Nanobody design against a DUF2187 domain-containing protein

The target is a DUF2187 domain-containing protein from Lactobacillales, and the sequence shown may be just one domain of it. Its site is a patch of strands and loops with a helical residue alongside.

Target sequence: MEIVDYLAKRVKIVSIENKIWIGRVSDYTTSADNDDEGEYICITPESGKLQGQPVVFYPNEIKKIELI

Starting nanobody: QVQLVESGGGLVQAGDSLRLSCAASGRTSSIKMMAWFRQAPGKEREFVAAIHLGADITYYADSVRGRFTISKDNAKNTVNLRMNSLKSEDTAIYYCAAGERGKPDPDNWSGTVNYWGQGTQVTVSS

Co-folded model of the target and the binder:
């Protein structure tokens, strides 16, 4: 999985907690304030209480990610 | 094992501003999110604000949006809460909190918390 390949695309993420997140990938970075954490992406959920509010996903928090 | 120490509480008048600080020590590398909660007398502890430490993304309870600002200081492992336009309803013990998962949970913010501070009292007189 290459996180950068999802930038600006609409995705469905199944988290390691088995929660479903649907939204557009709005950002990614390889240079967070703590570089030993590696890459992460942000999605902006389409619905729910966090609609319109970015949420961070690290690769180890993603069970599955797919374009939709 | 993470220790959180709050400071900056006190007695102020309605309309005043106050800044709370929370210093984290110990195994802080596992912490992804820090937050403030508060508990007024006779009420349950409620979420106030949170910040994702890696991305600087912030979250606020509706009751404080536009009046309170959460921020972090990378050099000191500290998180601050600047509280403007204080009201008597803001009177509470304010708790610093830290979570090892960086995911917000608007339906259960307290469930995201792994470590709690001891609290600092904020009292807003009319």
């Amino acid at each position: 999985m290459e996180i950068v390949d999802y930038l600006a695309k609409r995705v469905k993420i199944v988290s390691i907690e088995n929660k479903i997140w649907i939204g557009r990938v709005s950002d990614y970075t390889t240079s967070a304030d703590n570089d030993d954490e590696g890459e992460y992406i942000c999605i902006t959920p389409e619905s729910g209480k966090l609609q319109g509010q970015p949420v961070v996903f690290y690769p180890n928090e993603i069970k599955k990610i797919e374009l939709i | 094992q993470v220790q959180l120490v709050e400071s900056g509480g006190g007695l102020v008048q309605a309309g005043d501003s106050l800044r709370l600080s929370c210093a984290a020590s110990g195994r802080t590398s596992s912490i992804k999110m820090m937050a403030w909660f508060r508990q007024a007398p006779g009420k349950e502890r409620e979420f106030v604000a949170a910040i994702h430490l890696g991305a600087d993304i912030t979250y606020y309870a509706d009751s404080v949006r536009g009046r309170f600002t959460i921020s972090k200081d990378n050099a000191k492992n500290t998180v601050n809460l600047r509280m403007n336009s204080l009201k008597s309803e803001d009177t509470a013990i304010y708790y610093c909190a830290a979570g090892e998962r960086g995911k917000p949970d608007p339906d259960n913010w307290s469930g995201t918390v792994n470590y709690w501070g001891q609290g600092t009292q904020v009292t807003v007189s009319s």

Numbering runs sequentially along each chain, without an antibody scheme. The target's strands supply Lys19, Trp21, Tyr40 and Val55 to Phe57; its loops include Ile16, Glu17, Lys49, Leu50, Pro54 and Tyr58; and Glu61 is helical. All structures and binding effects here come from a computer model's assessment of the interface, not from measurement.

Mutations are always in the nanobody. Each candidate is built on and compared with the template, the best design so far, which is initially the starting nanobody.

What happens with isoleucine in place of Ala55 and alanine in place of Pro104? Ala55, in CDR2, rests against target Tyr40, while Pro104, in CDR3, touches target Leu50 and Val55.

Result: The candidate is expected to be a weaker binder, and the model cannot place it reliably. Crowding at Tyr40 or loss of proline's rigidity could be responsible.

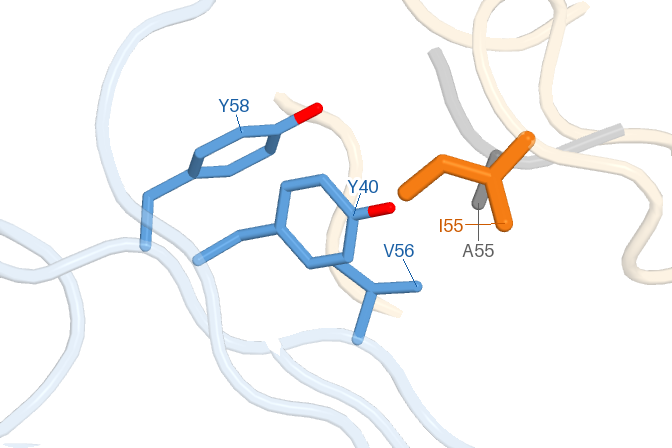
Isoleucine in place of Ala55 near target Tyr40, Val56 and Tyr58, with the old side chain gray, the new one orange and target residues blue. Dashes in these pictures mark polar contacts in a single prediction; the discussion ignores those that don't recur across predictions.

How does tryptophan fare in place of Tyr59? This CDR2 tyrosine lies against target Leu50 and hydrogen-bonds to the backbone of target Pro54.

Result: Weaker binding is expected, with no dependable pose. Tryptophan is larger and lacks the hydroxyl, so it may not reproduce tyrosine's fit.

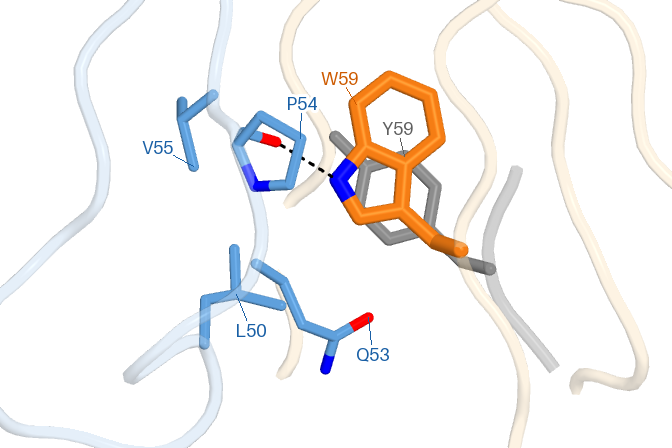
Tryptophan in place of Tyr59 near target Leu50, Gln53 and Pro54.

What about tyrosine in place of Ala55, beside target Tyr40, together with phenylalanine in place of Tyr59, which meets target Leu50 and Pro54?

Result: This is also expected to be a weaker binder, and its position is uncertain. Phenylalanine keeps the ring but cannot form a side-chain hydrogen bond, although added bulk at 55 could equally be the cause.

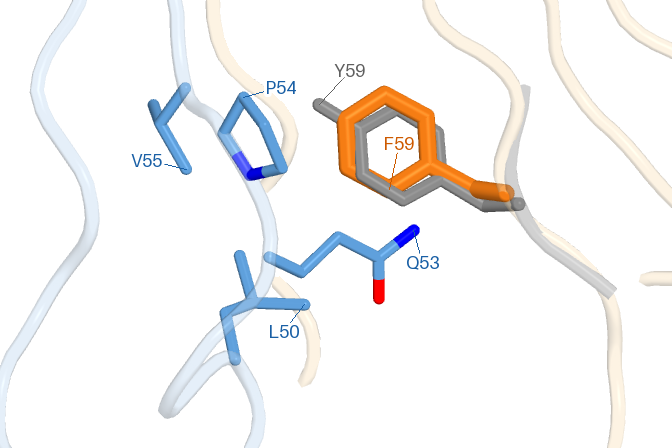
Phenylalanine in place of Tyr59 near target Leu50, Pro54 and Val55.

What follows from glycine in place of Asp56 and threonine in place of Lys103? Asp56, in CDR2, has no lasting target contact. Lys103, in CDR3, touches target Val55 and Phe57, hydrogen-bonds to the Val56 backbone and forms a salt bridge with Glu61.

Result: The candidate is expected to be a stronger binder, and both mutations enter the template. Thr103 touches target Trp21 and Phe57, keeps the Val56 bond and hydrogen-bonds to Glu61 through side chain and backbone. The nanobody's Gly102 backbone also bonds to Glu61. A shorter side chain may let the loop settle closer, but Gly56, though it makes no steady contact, could contribute too.

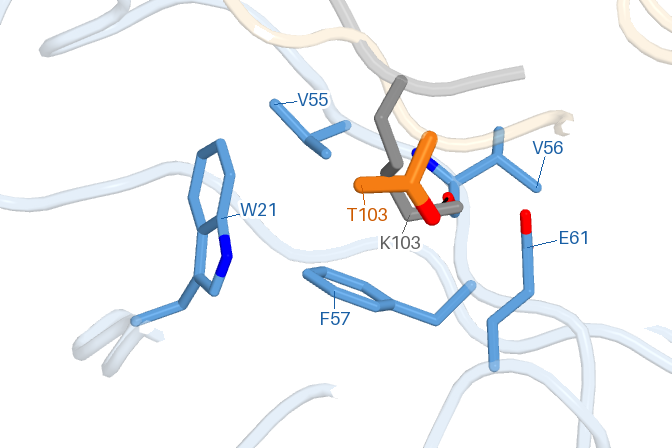
Threonine in place of Lys103 near target Trp21, Val56, Phe57 and Glu61.

How does CDR3 take leucine in place of Pro104 and phenylalanine in place of Asp105? The proline contacts target Leu50 and Val55, and the aspartate forms a salt bridge with target Lys19.

Result: A much weaker binder is expected, and no reliable pose emerges. The pair removes a backbone constraint and a charge partner, and either loss might unsettle the loop.

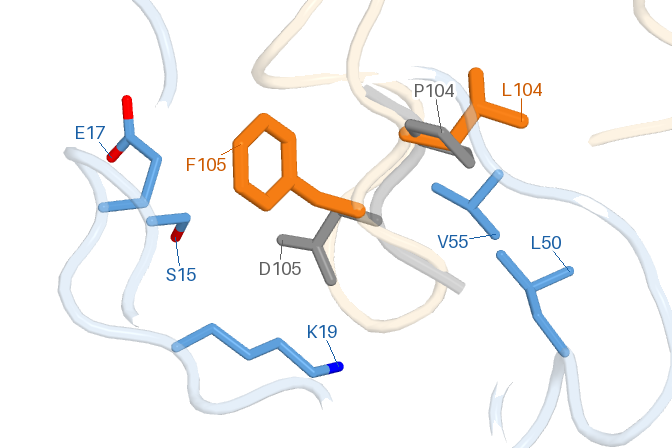
Leucine in place of Pro104 and phenylalanine in place of Asp105 near target Lys19, Leu50 and Val55.

What is the effect of tyrosine in place of Thr103 and alanine in place of Asp105? Thr103 touches target Trp21 and Phe57 and bonds to Val56 and Glu61, while Asp105 pairs with target Lys19.

Result: Binding is expected to be weaker. Tyr103 reaches target Ser15, Glu17, Phe57 and Glu61, hydrogen-bonding to Glu17 instead of threonine's partners. Ala105 only grazes Trp21. The nanobody's Pro104 loses target Val55, and its Pro106 moves from Lys49 and Leu50 to Lys19. The loop appears to shift, and the new contacts seem not to repay the losses.

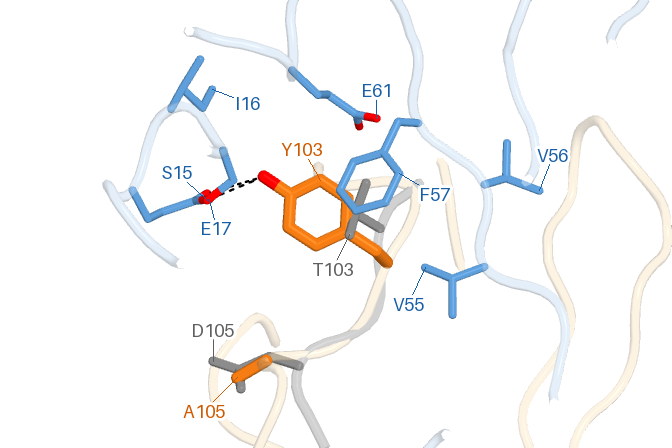
Tyrosine in place of Thr103 and alanine in place of Asp105 near target Glu17, Phe57 and Glu61.

What does leucine in place of Pro104 do alone, at the contact with target Leu50 and Val55?

Result: The expectation is a weaker binder. Leu104 leaves both partners and merely brushes target Trp21, suggesting that proline's shape matters beyond its hydrophobicity. The larger drop with Phe105 included implies that replacing Asp105 carries its own cost.

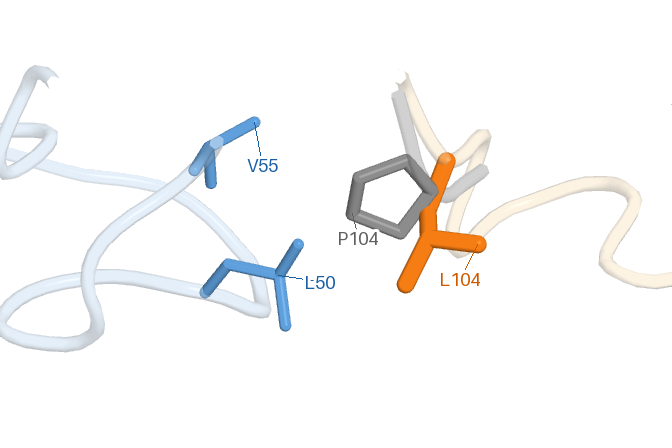
Leucine in place of Pro104 near target Leu50 and Val55.

What happens with leucine in place of both Glu100 and Arg101 in CDR3? Glu100 makes no steady target contact, and Arg101 now lies against target Ile16.

Result: Stronger binding is expected, so both leucines join the template. Leu101 touches target Ile16 and Glu17, while Leu100 stays clear of the target. The nanobody's Asp105 adds close contact with Lys19, although its Thr103 loses hydrogen bonds. A nonpolar side chain may suit Ile16 better, but this pair cannot apportion the credit.

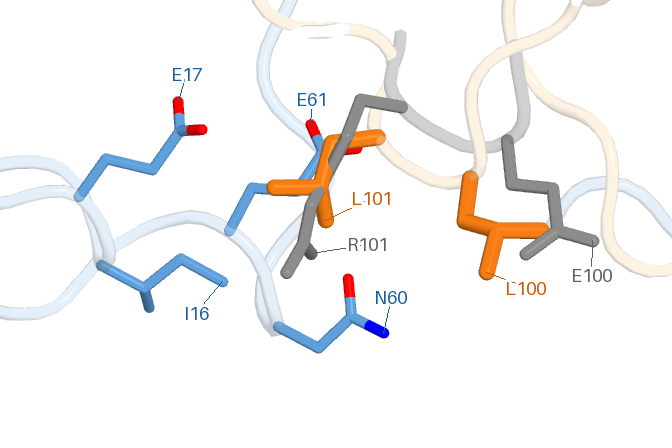
Leucine in place of Glu100 and Arg101 near target Ile16, Glu17 and Glu61.

How does phenylalanine fare in place of His52, a CDR2 residue that lies against target Val56 and Tyr58?

Result: This candidate is expected to be a far weaker binder, without a trustworthy pose. The larger, nonpolar ring may fit poorly in the loop as it stands.

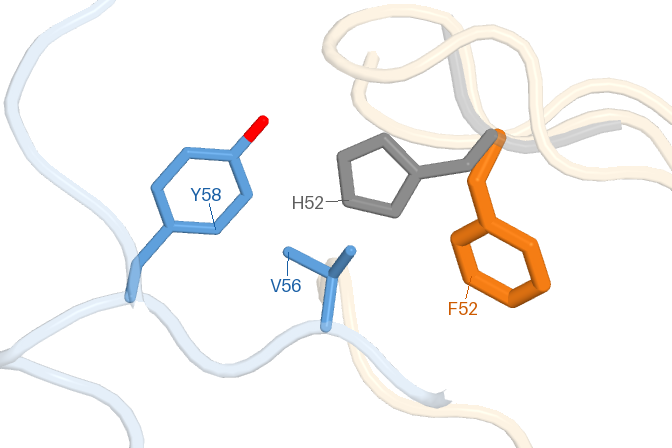
Phenylalanine in place of His52 near target Val56 and Tyr58.

What comes of valine in place of Thr103 and isoleucine in place of Pro106? In this template Thr103 touches target Trp21 and Phe57, and Pro106 touches target Lys49 and Leu50.

Result: Much weaker binding is expected. Both new residues keep those partners, and Val103 adds Glu61, but the nanobody's Asp105 and Asp107 lose close contact with Lys19 and Lys49, respectively. The contacts do not readily explain so large a drop; losing the hydroxyl or the proline ring may alter the loop.

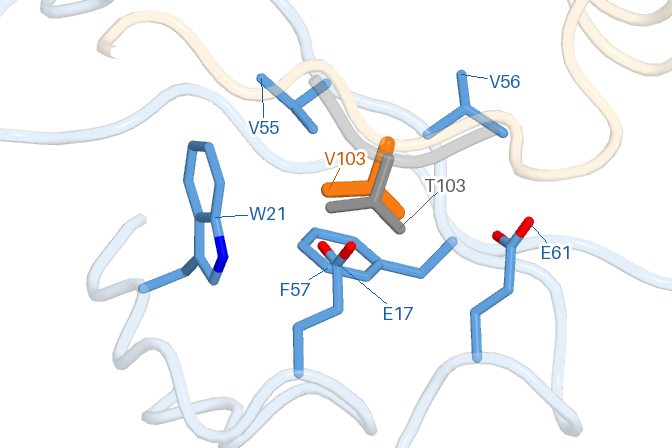
Valine in place of Thr103 near target Trp21, Phe57 and Glu61.

What about aspartate in place of Ile57 and asparagine in place of Gly102? Ile57, in CDR2, rests on target Pro54, and the Gly102 backbone hydrogen-bonds to target Glu61.

Result: The candidate is expected to bind far more weakly and cannot be positioned with confidence. Aspartate puts a charge at a nonpolar contact, while asparagine adds a side chain where room may be scarce.

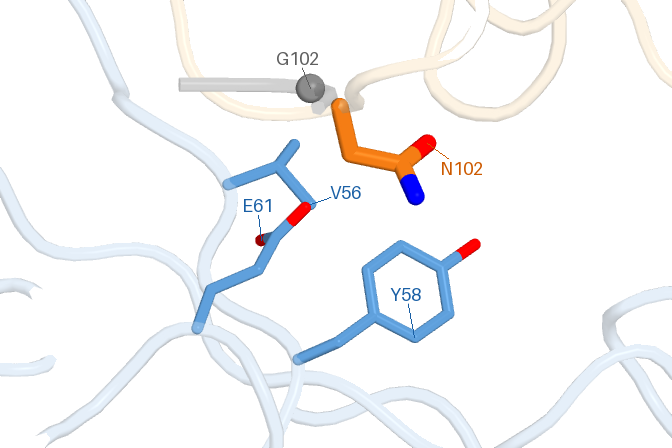
Asparagine in place of Gly102 near target Val56, Tyr58 and Glu61.

What if arginine returns in place of Leu101, which touches target Ile16 and Glu17?

Result: A weaker binder is expected. Arg101 keeps only Ile16 and forms no salt bridge with Glu17. Since Leu100 is unchanged, this isolates a preference for leucine at 101, plausibly for its nonpolar fit.

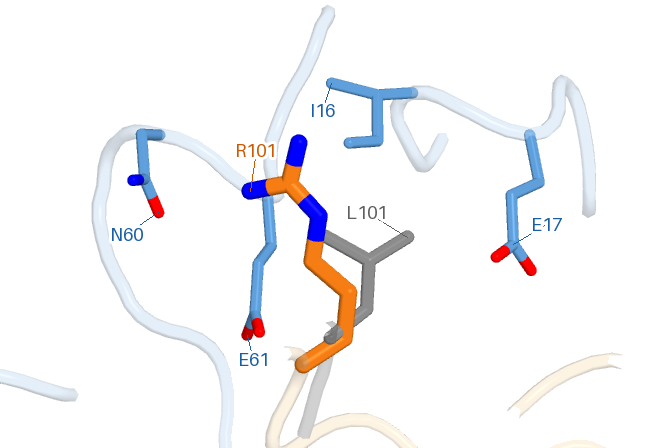
Arginine in place of Leu101 near target Ile16 and Glu17.

How does the template respond to asparagine in place of Gly102 and glycine in place of Asp105? The old residues provide a backbone bond to target Glu61 and a salt bridge to target Lys19, respectively.

Result: Expected binding is much weaker, and the pose is unresolved. Both candidates with Asn102 do badly, but each has another mutation; here, losing the charge that faces Lys19 could suffice.

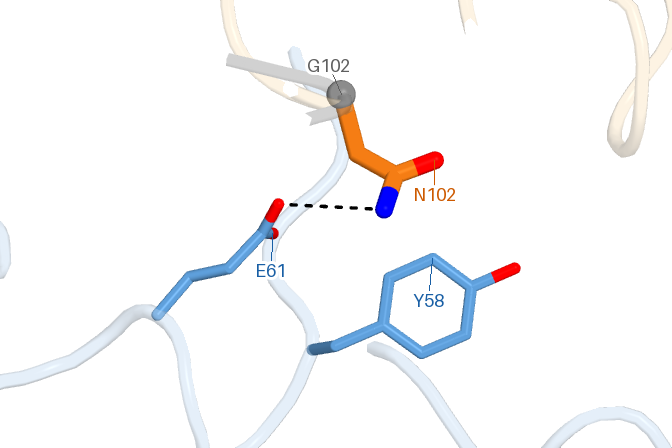
Asparagine in place of Gly102 near target Tyr58 and Glu61.

What is the effect of threonine in place of Ile31, a CDR1 residue with no steady target contact?

Result: This is expected to be a stronger binder and becomes the template. Thr31 has no steady contact either, so the contacts do not explain the gain.

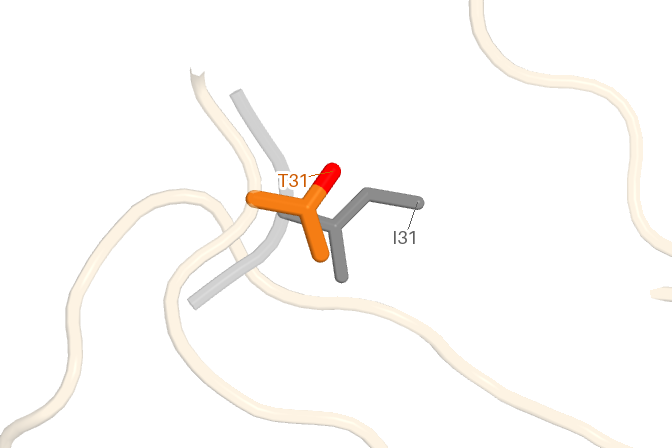
Threonine in place of Ile31, with no target residue close enough to be drawn.

What follows from asparagine in place of Tyr59 and phenylalanine in place of Pro104? Tyr59 touches target Leu50 and Gln53 and bonds to the Pro54 backbone, while Pro104 meets target Leu50 and Val55.

Result: The pair is expected to make a far weaker binder. Asn59 retains Leu50 and the hydrogen bond but loses Gln53, and Phe104 only skims Trp21, Leu50 and Val55. Some contacts form elsewhere, while the nanobody's Lys32 loses target Tyr58. Poorer packing at either mutated position may be responsible.

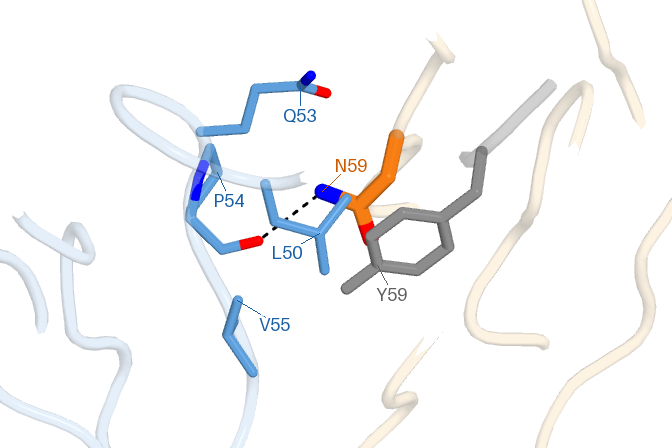
Asparagine in place of Tyr59 near target Leu50, Gln53 and Pro54.

What happens with isoleucine in place of Asp105 and methionine in place of Asp107? These CDR3 aspartates form salt bridges with target Lys19 and Lys49, respectively.

Result: Binding is expected to be much weaker. Ile105 touches target Glu17 instead, Met107 finds no steady partner, and the nanobody's Pro106 loses Lys49. Uncharged side chains cannot pair with the lysines, which probably loosens this stretch.

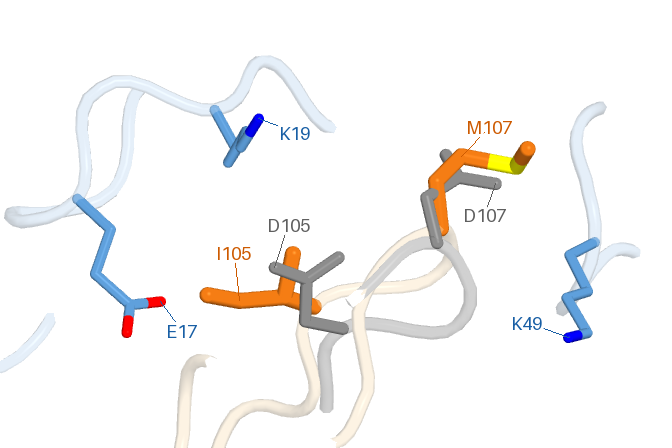
Isoleucine in place of Asp105 and methionine in place of Asp107 near target Glu17, Lys19 and Lys49.

How does CDR2 take phenylalanine in place of His52 together with proline in place of Gly54? His52 lies against target Val56 and Tyr58, while Gly54 grazes target Asn34, Tyr40 and Tyr58.

Result: A stronger binder is expected, and both mutations are kept. Phe52 adds target Tyr40 to histidine's partners, while the new proline makes the same light contacts as glycine. The nanobody's Thr103 regains hydrogen bonds to Val56 and Glu61, its Leu101 trades Glu17 for Glu61, and its Ala55 loses Tyr40. Phe52 alone does badly, so proline may shape the loop to accommodate it. However, proline is never tested alone, and this template also carries Thr31.

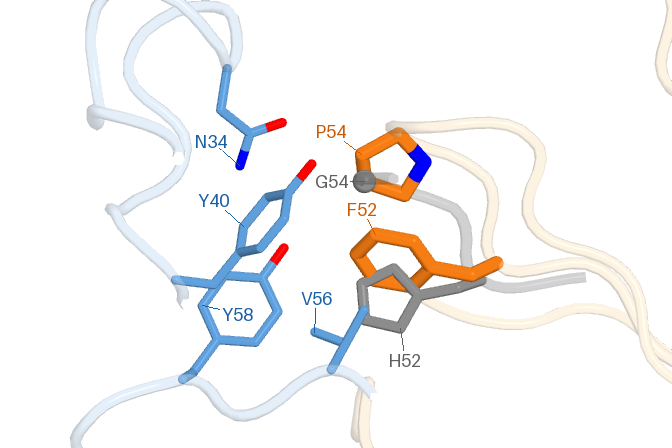
Phenylalanine in place of His52 and proline in place of Gly54 near target Tyr40, Val56 and Tyr58.

That candidate is the best overall, with a confidently modelled interface, and is expected to be a far stronger binder than the starting nanobody. It carries Thr31, Phe52, Pro54, Gly56, Leu100, Leu101 and Thr103.

Final nanobody: QVQLVESGGGLVQAGDSLRLSCAASGRTSSTKMMAWFRQAPGKEREFVAAIFLPAGITYYADSVRGRFTISKDNAKNTVNLRMNSLKSEDTAIYYCAAGLLGTPDPDNWSGTVNYWGQGTQVTVSS

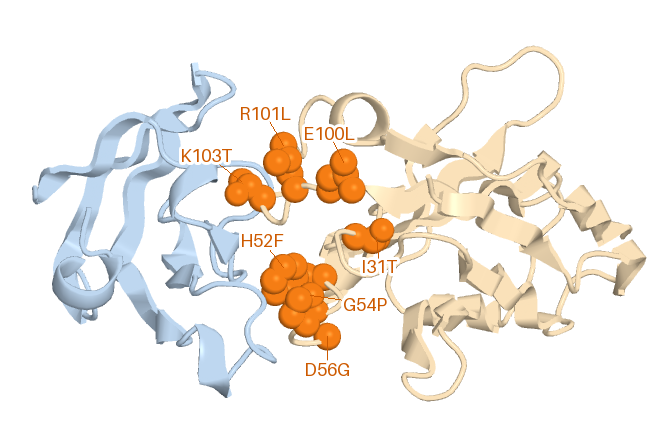
The whole final complex, with the target pale blue, the nanobody pale orange and side chains that differ from the start as orange spheres.

What does this target want from a binder? In CDR3, the predictions favor nonpolar leucine at 101 against target Ile16, then glycine at 102 and small, polar threonine at 103 to hydrogen-bond with target Glu61 and the Val56 backbone. They favor proline at 104 against target Leu50 and Val55, proline at 106 against Trp21, Lys49 and Leu50, and aspartates at 105 and 107 facing Lys19 and Lys49. Of these, only positions 101 and 104 are tested singly.

In CDR2, the predictions favor tyrosine at 59, offering both a ring and a hydrogen bond, and nonpolar isoleucine at 57 against target Pro54. Phenylalanine at 52 suits target Tyr40, Val56 and Tyr58, but is favored only with the nanobody's Pro54 and Thr31 present. In CDR1, Lys32 touches target Tyr58, and threonine is preferred at 31 for no evident reason.

The predictions argue against replacing the CDR3 prolines or aspartates, restoring arginine at 101, or introducing Phe52 alone. On the less certain evidence of paired mutations, they also disfavor added bulk at nanobody positions 55 and 102, tyrosine or valine at 103, and a negative charge at 57.